How a nanobody meets a bacterial stress protein, one round at a time

The target is a universal stress protein from the bacterium Amylibacter sp. SFDW26, and the sequence shown may be one domain of it. Proteins of this family are widespread in bacteria and are linked to survival under stress.

Target sequence: MTMYSKILIPIAPDHLGHVAAALELAEVLRAKDGKIILMSAIEAAPAHMQSHMPDDYLIKEKAEAVAKLQKDADGHGNTEVMVVTGKPSGSILEHAKLTNSDCIIIGSHKPDYMDYFIGSTAARVVRHAQCSVHVIR

The binder is a nanobody, a single antibody domain that reaches its target mainly through three loops, CDR1, CDR2 and CDR3.

Starting binder sequence: QVQLQESGGGLVQAGGSLRLSCAASGSNLGIATPGWYRQAPGKQREFVAISEGEKPIYAGSVKGRFTISRDNAKNTVYLQMNSLEPEDTAVYYCNVQRGFIYYWGQGTQVTVSA

Computed backbone of the complex, before any changes:
Amino acid sequence: MTMYSKILIPIAPDHLGHVAAALELAEVLRAKDGKIILMSAIEAAPAHMQSHMPDDYLIKEKAEAVAKLQKDADGHGNTEVMVVTGKPSGSILEHAKLTNSDCIIIGSHKPDYMDYFIGSTAARVVRHAQCSVHVIR
Amino acid sequence: QVQLQESGGGLVQAGGSLRLSCAASGSNLGIATPGWYRQAPGKQREFVAISEGEKPIYAGSVKGRFTISRDNAKNTVYLQMNSLEPEDTAVYYCNVQRGFIYYWGQGTQVTVSA
């Protein structure tokens, strides 16, 4: 039976605070002293919009994401929060490698009988990850 | 490895002041990004202040009233809170970012009475 020592759970910014299912699954899948990392990737504003943004907008946006993820992490032992700047799929793959995560739990679109497609972030992660990937529908 | 110990919370009347301290061990604050967050009952945790290098960054609700500072020789970060309002009542958490990882203290209660 494969039990994971370090599970990375990427959370899209619009889903911060709504991670209970992924955390519950991670508790089932992790080894006794396994670590969980809740991660979000914050994309910088497009270059043509950046001149209209406050100089500290990205730092504030990251700080707000940290606060929301930490609330989600509370009540789960050995669970850490990570917020990075970058595009979603590339950031997930890079940080799974840098943290030596042996499992990624990632959400996809909620399927119905007419929509079986996985979102582009999840599809790229499944295609390119060098560790186990668990996709939550 | 990184351990943070908050102190200085308590009960204060509106308009009063408090100074929170956070002593760090296992990390050099000179190369880390310390900050303060707070969480009121039934609400989301929110950032209060971050010391980005020498540049302090504040939430809009506390700007002009709160001051973050640090003493790298004592490996300690501070939050000076002036002109306190009942809406500032919360548990205040010290936080340190080192690399991509966030480390937290256990929190200290601040209660502002009308």

Residues are numbered sequentially along each chain as shown. Every structure and every verdict below comes from computational prediction; nothing here was measured in a laboratory.

The site on the target combines a helix, a sheet and a loop. The helix offers greasy Ala63, Val66 and Ala67 among polar or charged Lys60, Lys62, Gln70 and Lys71. Beside it, strand residues Glu80 to Val84 and Ile37 form a mostly greasy surface, with His95 close by. The loop adds two acids, Asp55 and Asp56. In the starting model, the binder's CDR3 lies over the strands, its CDR2 sits near Ile59, Lys60 and the acidic loop, and framework residues Tyr37, Phe47 and Trp104 lean on the helix.

In each round, mutations are made to the working design, which changes only when a variant is predicted to be better.

Q: Two mutations come together, Ala32→His in CDR1 and Phe100→Tyr in CDR3. Classify their effect on binding to the target as increased, decreased or unchanged.

A: Decreased, and by a large predicted margin, so the starting binder remains the working design. Its Phe100 sits against the target's Met82, Val84 and His95, while Ala32 has no steady contact. The variant's own contacts can't be read, because the model doesn't place it reliably. One possible reason is that Tyr brings a polar hydroxyl to a largely greasy spot, but the pair can't be separated.

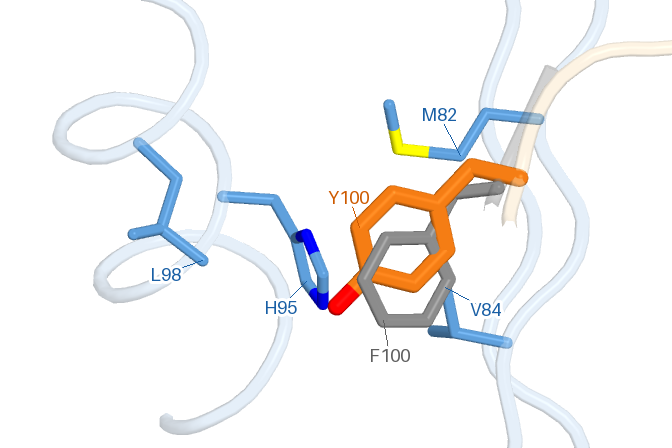
Close-up of Phe100→Tyr with target residues Met82, Val84, His95 and Leu98; the old side chain is gray, the new one orange and the target blue. Only one of the repeated predictions is pictured each time, with dashes for its possible hydrogen bonds; a bond that most other predictions lack is treated as absent in the text.

Q: Now a single mutation in CDR2, Lys55→Thr. Would you be able to tell me whether it damages the interface between this binder and the target?

A: Yes, binding is predicted to suffer, and the working design stays put. Lys55 makes only light contact with the target's Asp55, and the position of the new Thr is uncertain. Lys is positive and Asp negative, so losing that attraction probably matters; Thr carries no charge to replace it.

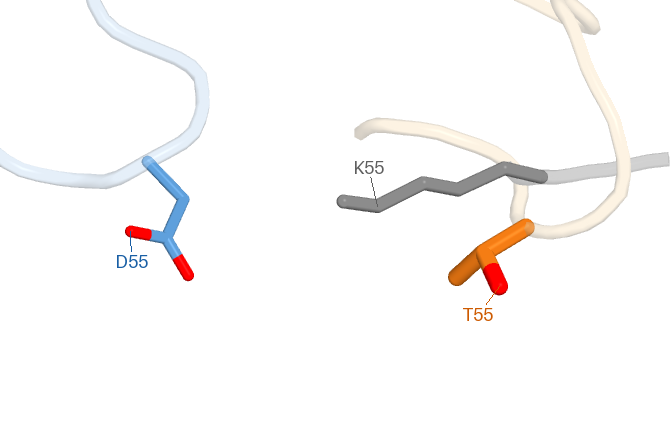
Close-up of Lys55→Thr beside the target's Asp55.

Q: Three conservative mutations arrive at once: Ile50→Val and Ile57→Leu in CDR2, and Tyr102→Phe in CDR3. Give me a call on the set: keep, cut or indifferent?

A: Cut; predicted binding worsens greatly, and the working design is unchanged. Before the swap, Ile50 lightly touches Ile59 and Ala63, Ile57 rests on Asp56, Ile59 and Lys60, and Tyr102 covers Val66 and Val81. The variant has no dependable modelled position, so its contacts don't show which change is to blame.

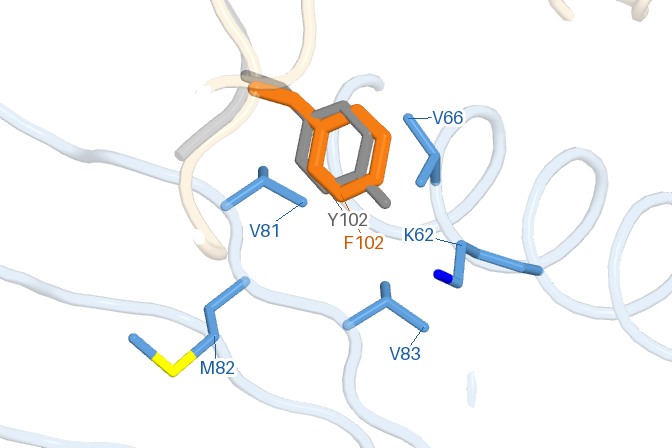
Close-up of Tyr102→Phe with target residues Lys62, Val66, Val81, Met82 and Val83.

Q: Both CDR3 aromatics become aliphatic, through Phe100→Ile and Tyr102→Leu. How would you classify the effect on binding: increased, decreased or unchanged?

A: Decreased, again by a wide predicted margin, and the working design is kept. Phe100 had covered Met82, Val84 and His95, and Tyr102 had covered Val66 and Val81. The model gives no trustworthy placement for the replacements. Ile is greasy but lacks the flat ring of Phe, which may leave position 100 poorly filled, though Leu102 could share the blame.

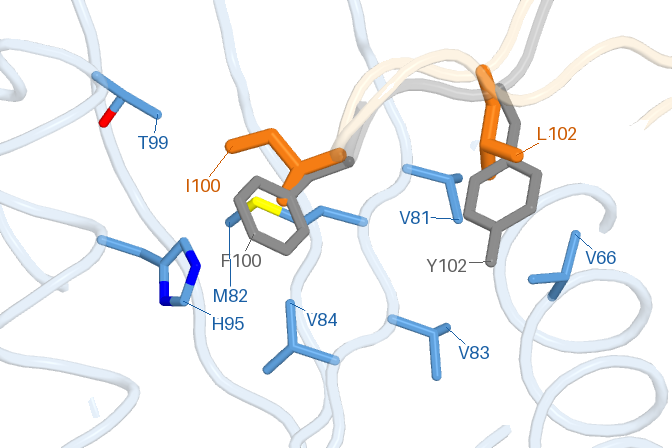
Close-up of Phe100→Ile and Tyr102→Leu with target residues Val66, Val81, Met82, Val83, Val84, His95 and Thr99.

Q: Three neighbours in CDR3 change: Phe100→Ile, Ile101→His and Tyr102→Phe. Can you tell me whether this damages the interface?

A: Yes, binding is expected to suffer badly, so the working design holds its place. The new element is position 101, where Ile lies against the target's Glu80. His is more polar than Ile, which may suit this greasy stretch less well. Still, the variant's pose is unreliable, and three simultaneous changes leave the cause open.

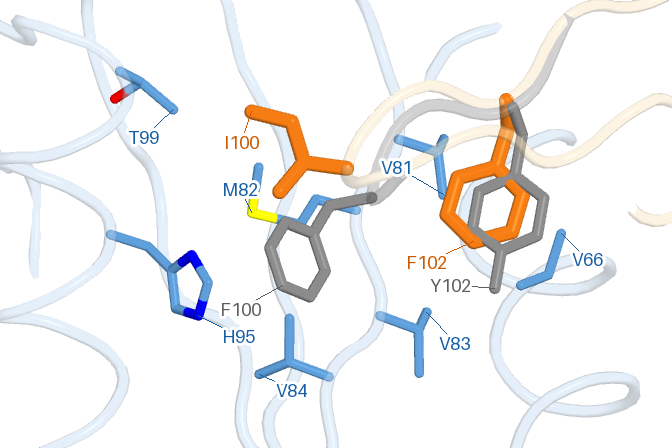
Close-up of Phe100→Ile and Tyr102→Phe, with the variant laid onto the earlier design's pose, and target residues Val66, Val81, Met82, Val83, Val84, His95 and Thr99.

Q: Attention moves to CDR2, with Gly53→Lys and Ile57→Val. What's your call: keep, cut or indifferent?

A: Keep; predicted binding improves, and this pair enters the working design. Val57 holds the same three neighbours as Ile did, Asp56, Ile59 and Lys60, while position 53 has no steady contact before or after. The visible gains are in CDR3: Tyr102 now reaches Val83, and its backbone hydrogen-bonds with the backbone of Val81. The contacts don't reveal which mutation helps.

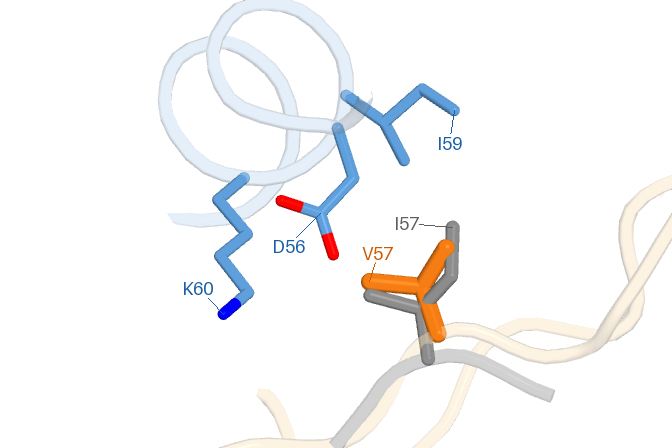
Close-up of Ile57→Val with target residues Asp56, Ile59 and Lys60.

Q: Next come Tyr58→Arg in CDR2 and Tyr102→Asn in CDR3. Is the effect on binding increased, decreased or unchanged?

A: Decreased, with a large predicted loss, and the working design stays as it is. Tyr58 sits lightly by the target's Lys60, and Tyr102 covers Val66, Val81 and Val83. Neither replacement is placed with confidence. Arg beside Lys60 would set two positive charges close together, a plausible source of trouble, though Asn102 may contribute as well.

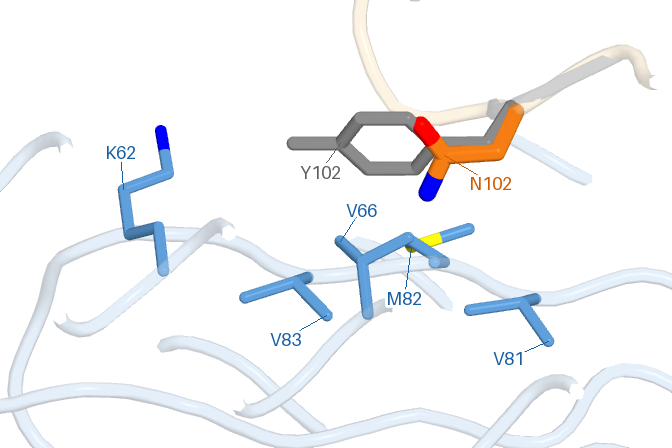
Close-up of Tyr102→Asn, with the variant laid onto the earlier design's pose, and target residues Lys62, Val66, Val81, Met82 and Val83.

Q: Here is one mutation alone, Tyr102→Val in CDR3. Does it damage the interface between binder and target?

A: No, it likely benefits binding, and the predicted gain is large. Val102 joins the working design. It gives up Val83 but keeps Val66, Val81 and the backbone hydrogen bond with Val81. Elsewhere, the Tyr37 side chain now hydrogen-bonds to the backbone of Ala63 and Ile101 reaches Ile37, while Arg45 loses Ala67 and its salt bridge with Asp74. A compact, greasy side chain probably suits the valines here.

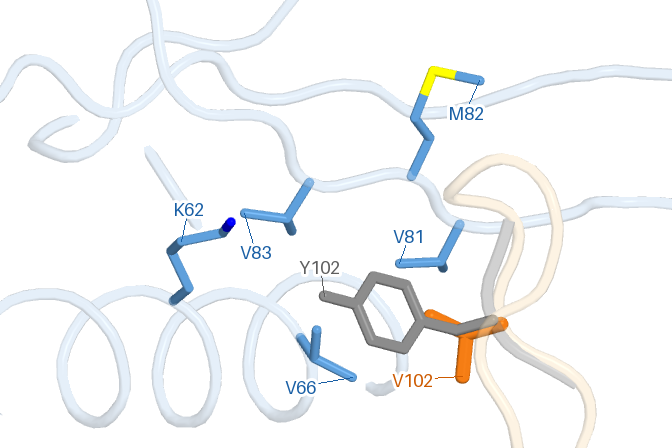
Close-up of Tyr102→Val with target residues Lys62, Val66, Val81, Met82 and Val83.

Q: Three mutations come together: Ala32→Ser and Pro34→Ala in CDR1, and Tyr103→Phe in CDR3. Keep, cut or indifferent?

A: Keep; binding is predicted to improve, and all three are carried forward. Positions 32 and 34 have no steady contact with the target in either version, and residue 103 stays at the fringe of Glu80. The gains lie elsewhere: Phe47 touches Glu64, and Glu52 forms a salt bridge with Lys62, a pairing of opposite charges that may help. No single mutation can claim the credit.

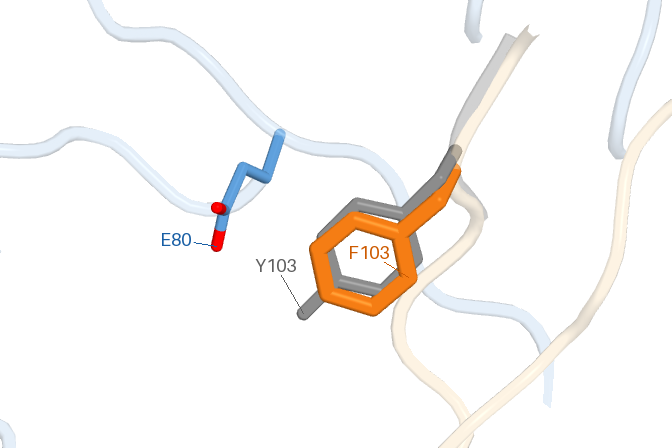
Close-up of Tyr103→Phe beside the target's Glu80.

Q: Two neighbours in CDR3 become more polar, through Phe100→Tyr and Ile101→Thr. How would you classify the effect on binding?

A: Decreased, by a large predicted margin; the working design doesn't change. This time the contacts can be read. Tyr100 keeps Met82 and His95 but loses Val84. Ile101 had covered Ile37, Glu80 and Met82, whereas Thr101 only grazes Glu80 and Val81. The backbone hydrogen bond between Val102 and Val81 disappears too. Less greasy contact is a likely reason, shared between the two positions.

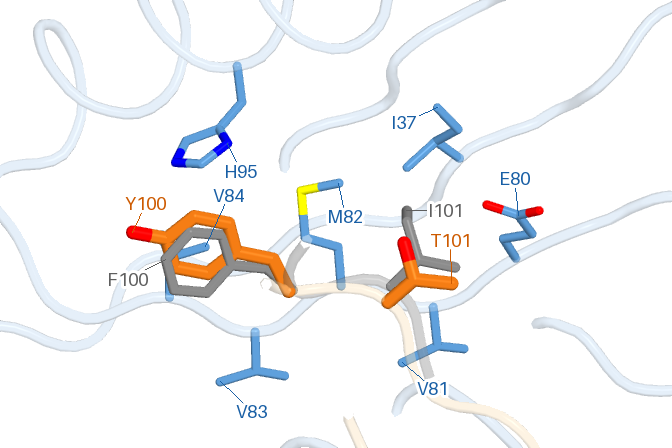
Close-up of Phe100→Tyr and Ile101→Thr with target residues Ile37, Glu80, Val81, Met82, Val83, Val84 and His95.

Q: The same two positions change differently, with Phe100→Thr and Ile101→Trp. Is the interface damaged?

A: Yes, the model expects binding to suffer heavily, and the working design is retained. Yet Thr100 still meets Met82, Val84 and His95, and Trp101 keeps Ile37, Glu80 and Met82 while adding Thr99. What visibly goes missing is the backbone hydrogen bond between Val102 and Val81. Perhaps the swap in side-chain size disturbs the loop, but the contacts alone don't account for so large a drop.

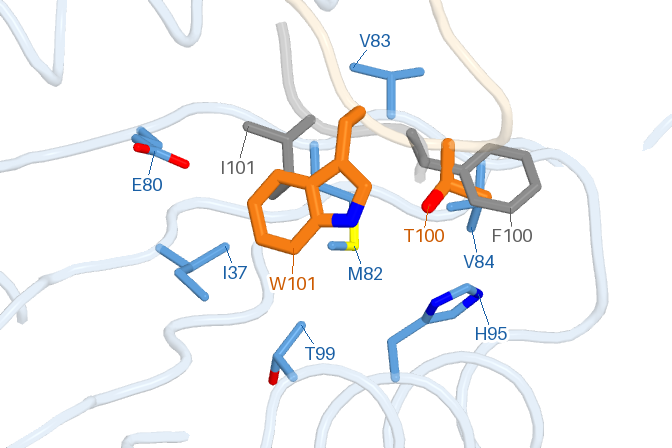
Close-up of Ile101→Trp and Phe100→Thr with target residues Ile37, Glu80, Met82, Val83, Val84, His95 and Thr99.

Q: CDR3 takes three mutations, Asn95→Ala, Phe100→Arg and Phe103→Tyr. What's the call: keep, cut or indifferent?

A: Cut; predicted binding worsens sharply, leaving the working design in place. Asn95 and Phe103 are minor players, lightly touching Val66 and Glu80. Phe100 is the one with substantial contacts, to Met82, Val84 and His95. Putting a charged Arg there is a reasonable suspect, although the variant is not modelled reliably and the three changes are not tested apart.

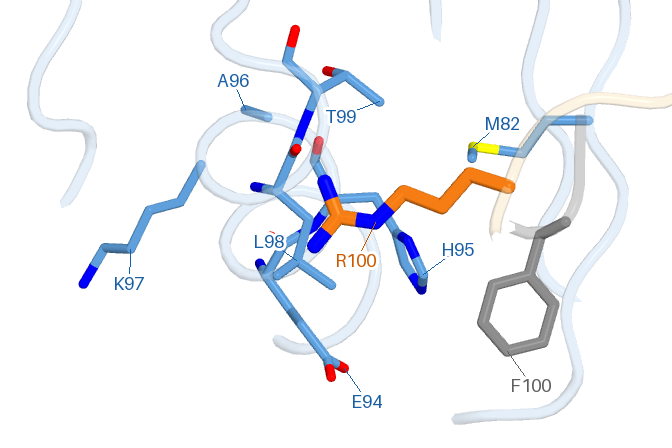
Close-up of Phe100→Arg, with the variant laid onto the earlier design's pose, and target residues Met82, Glu94, His95, Ala96, Lys97, Leu98 and Thr99.

Q: Ile101→Thr now appears alone. Does binding to the target come out increased, decreased or unchanged?

A: Decreased, and the predicted loss is large even without a partner mutation. The working design keeps Ile101. Thr still meets Glu80 but no longer reaches Ile37 or Met82. Thr is smaller and more polar than Ile, so it likely gives these two greasy residues too little to rest against.

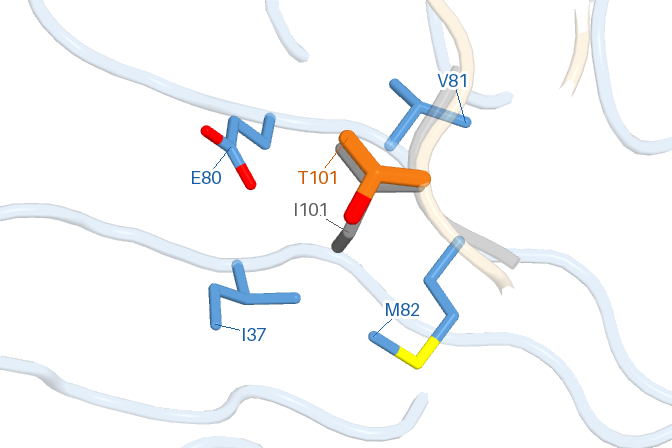
Close-up of Ile101→Thr with target residues Ile37, Glu80, Val81 and Met82.

Q: Three mutations are combined: Tyr58→Glu in CDR2, with Gly99→Ala and Val102→Tyr in CDR3. Would you say the interface is damaged?

A: No, binding likely holds; the prediction is about level, so the working design is kept. Tyr102 regains Val83 and retains Val66, Val81 and the backbone hydrogen bond. Residues 58 and 99 still only brush Lys60 and Met82. New side-chain hydrogen bonds run from Lys55 to the backbone of Asp55 and from Gln97 to the backbone of Val83. These gains bring no net benefit, and any cost of Tyr102 may be masked by its companions.

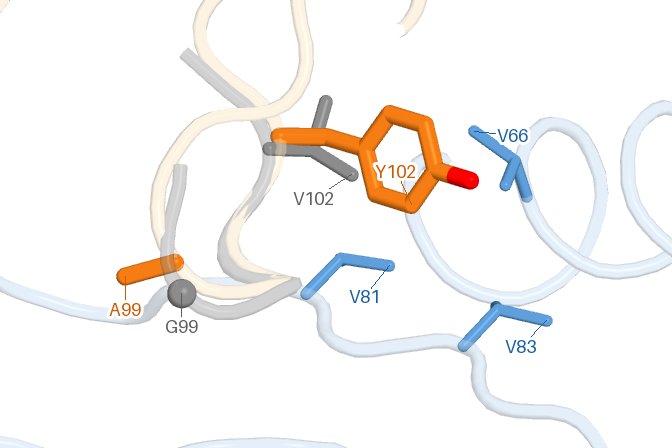
Close-up of Val102→Tyr and Gly99→Ala with target residues Val66, Val81 and Val83.

Q: A single mutation at the base of CDR3, Gln97→Arg. Keep, cut or indifferent?

A: Cut; binding is predicted to fall a long way, and the working design stands. Gln97 makes only slight contact with Val66 and Val83, yet the position proves sensitive. Arg is larger and charged, which probably sits badly beside two valines. Its actual placement is too uncertain to confirm this.

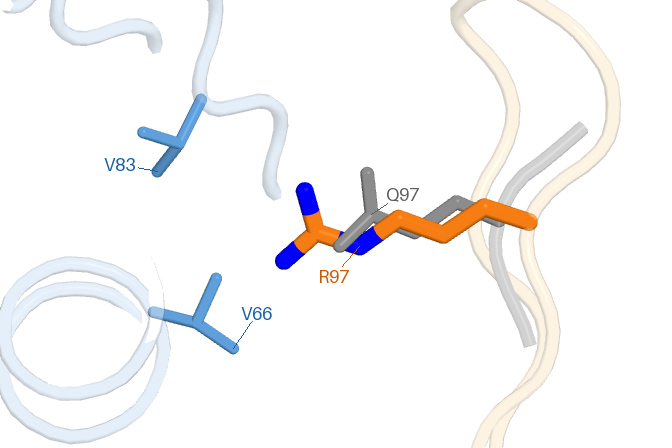
Close-up of Gln97→Arg, with the variant laid onto the earlier design's pose, and target residues Val66 and Val83.

Q: Ile31→Asn in CDR1 is paired with Ile50→Val in CDR2. Classify the effect on binding: increased, decreased or unchanged?

A: Increased, according to the prediction, and both mutations join the working design. The contacts don't explain it. Residue 31 has no steady contact in either form, Val50 touches Ile59 and Ala63 more lightly than Ile did, and Phe47 lets go of Glu64. The benefit may come from something a contact list can't show, and the pair isn't separated.

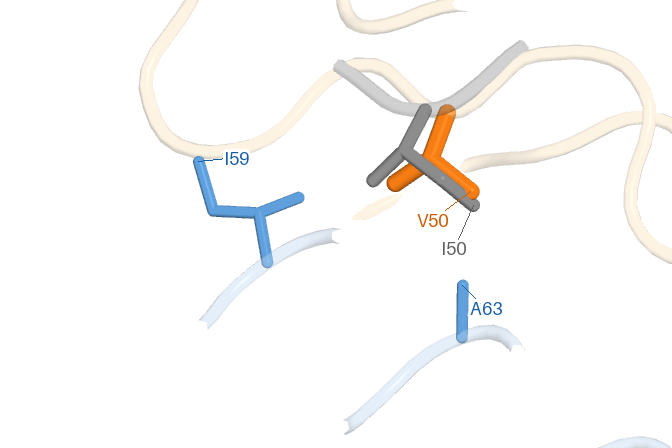
Close-up of Ile50→Val with target residues Ile59 and Ala63.

Q: Three mutations land together: Val50→Ala and Glu52→Tyr in CDR2, and Ile101→Val in CDR3. Can you tell me whether they harm the interface?

A: Yes, binding likely suffers, with a large predicted loss, and the working design is untouched. Ala50 loses steady contact, Tyr52 keeps Ile59 but gives up the salt bridge with Lys62, and Val101 keeps only Glu80. Phe47 also loses Lys60. Two new hydrogen bonds, from the backbone of Tyr58 to Lys60 and from the Gln97 side chain to the backbone of Val83, don't make up for this. Lost charge pairing is one likely factor among several.

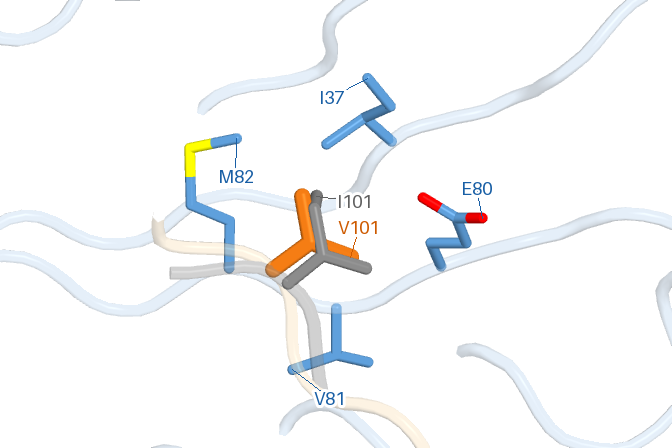
Close-up of Ile101→Val with target residues Ile37, Glu80, Val81 and Met82.

The best design overall is therefore the one that took in Ile31→Asn and Ile50→Val. It also carries Ala32→Ser, Pro34→Ala, Gly53→Lys, Ile57→Val, Tyr102→Val and Tyr103→Phe, and it is predicted to bind far better than the starting binder.

Final binder sequence: QVQLQESGGGLVQAGGSLRLSCAASGSNLGNSTAGWYRQAPGKQREFVAVSEKEKPVYAGSVKGRFTISRDNAKNTVYLQMNSLEPEDTAVYYCNVQRGFIVFWGQGTQVTVSA

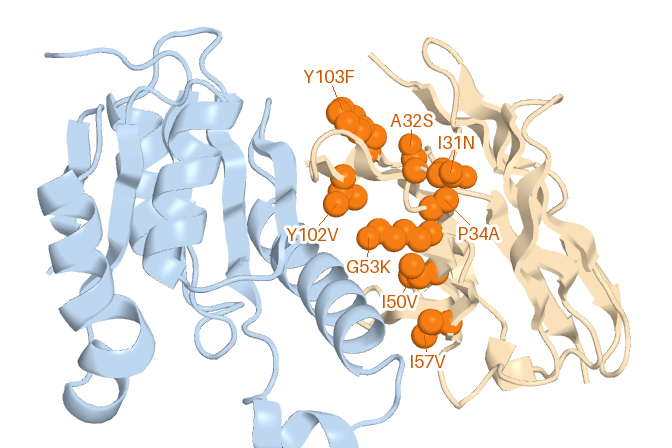
The whole final complex, with the target in pale blue, the binder in pale orange and the side chains that differ from the start as orange spheres.

What does this target want from a binder? The predictions favor a greasy CDR3 over the strands. At position 101 they favor Ile, which reaches Ile37, Glu80 and Met82; Thr alone is costly, and every set containing His, Trp or Val there also loses. At position 100 they favor Phe against Met82, Val84 and His95. Tyr, Ile, Thr and Arg all appear in losing sets, though never alone, so that lesson is strong but not isolated.

Position 102 calls for more care. Val in place of Tyr gives a large predicted gain by itself, yet a later set that restores Tyr comes out level. A compact greasy residue near Val66 and Val81 is a sound first choice, not a strict rule. At position 97, the predictions favor keeping Gln and avoiding Arg.

In CDR2, charge matters. Lys55 suits the acidic loop, and losing it is predicted to hurt. Glu52 can pair with Lys62, though its replacement is tested only in company. Val works at positions 50 and 57 within winning pairs, while an extra positive charge at position 58, near Lys60, looks unwise but is unproven. On the helix, Tyr37, Phe47 and Trp104 supply broad aromatic contact, and Trp104 also hydrogen-bonds to Gln70; none of the three is varied here, so their importance is inferred from the model alone.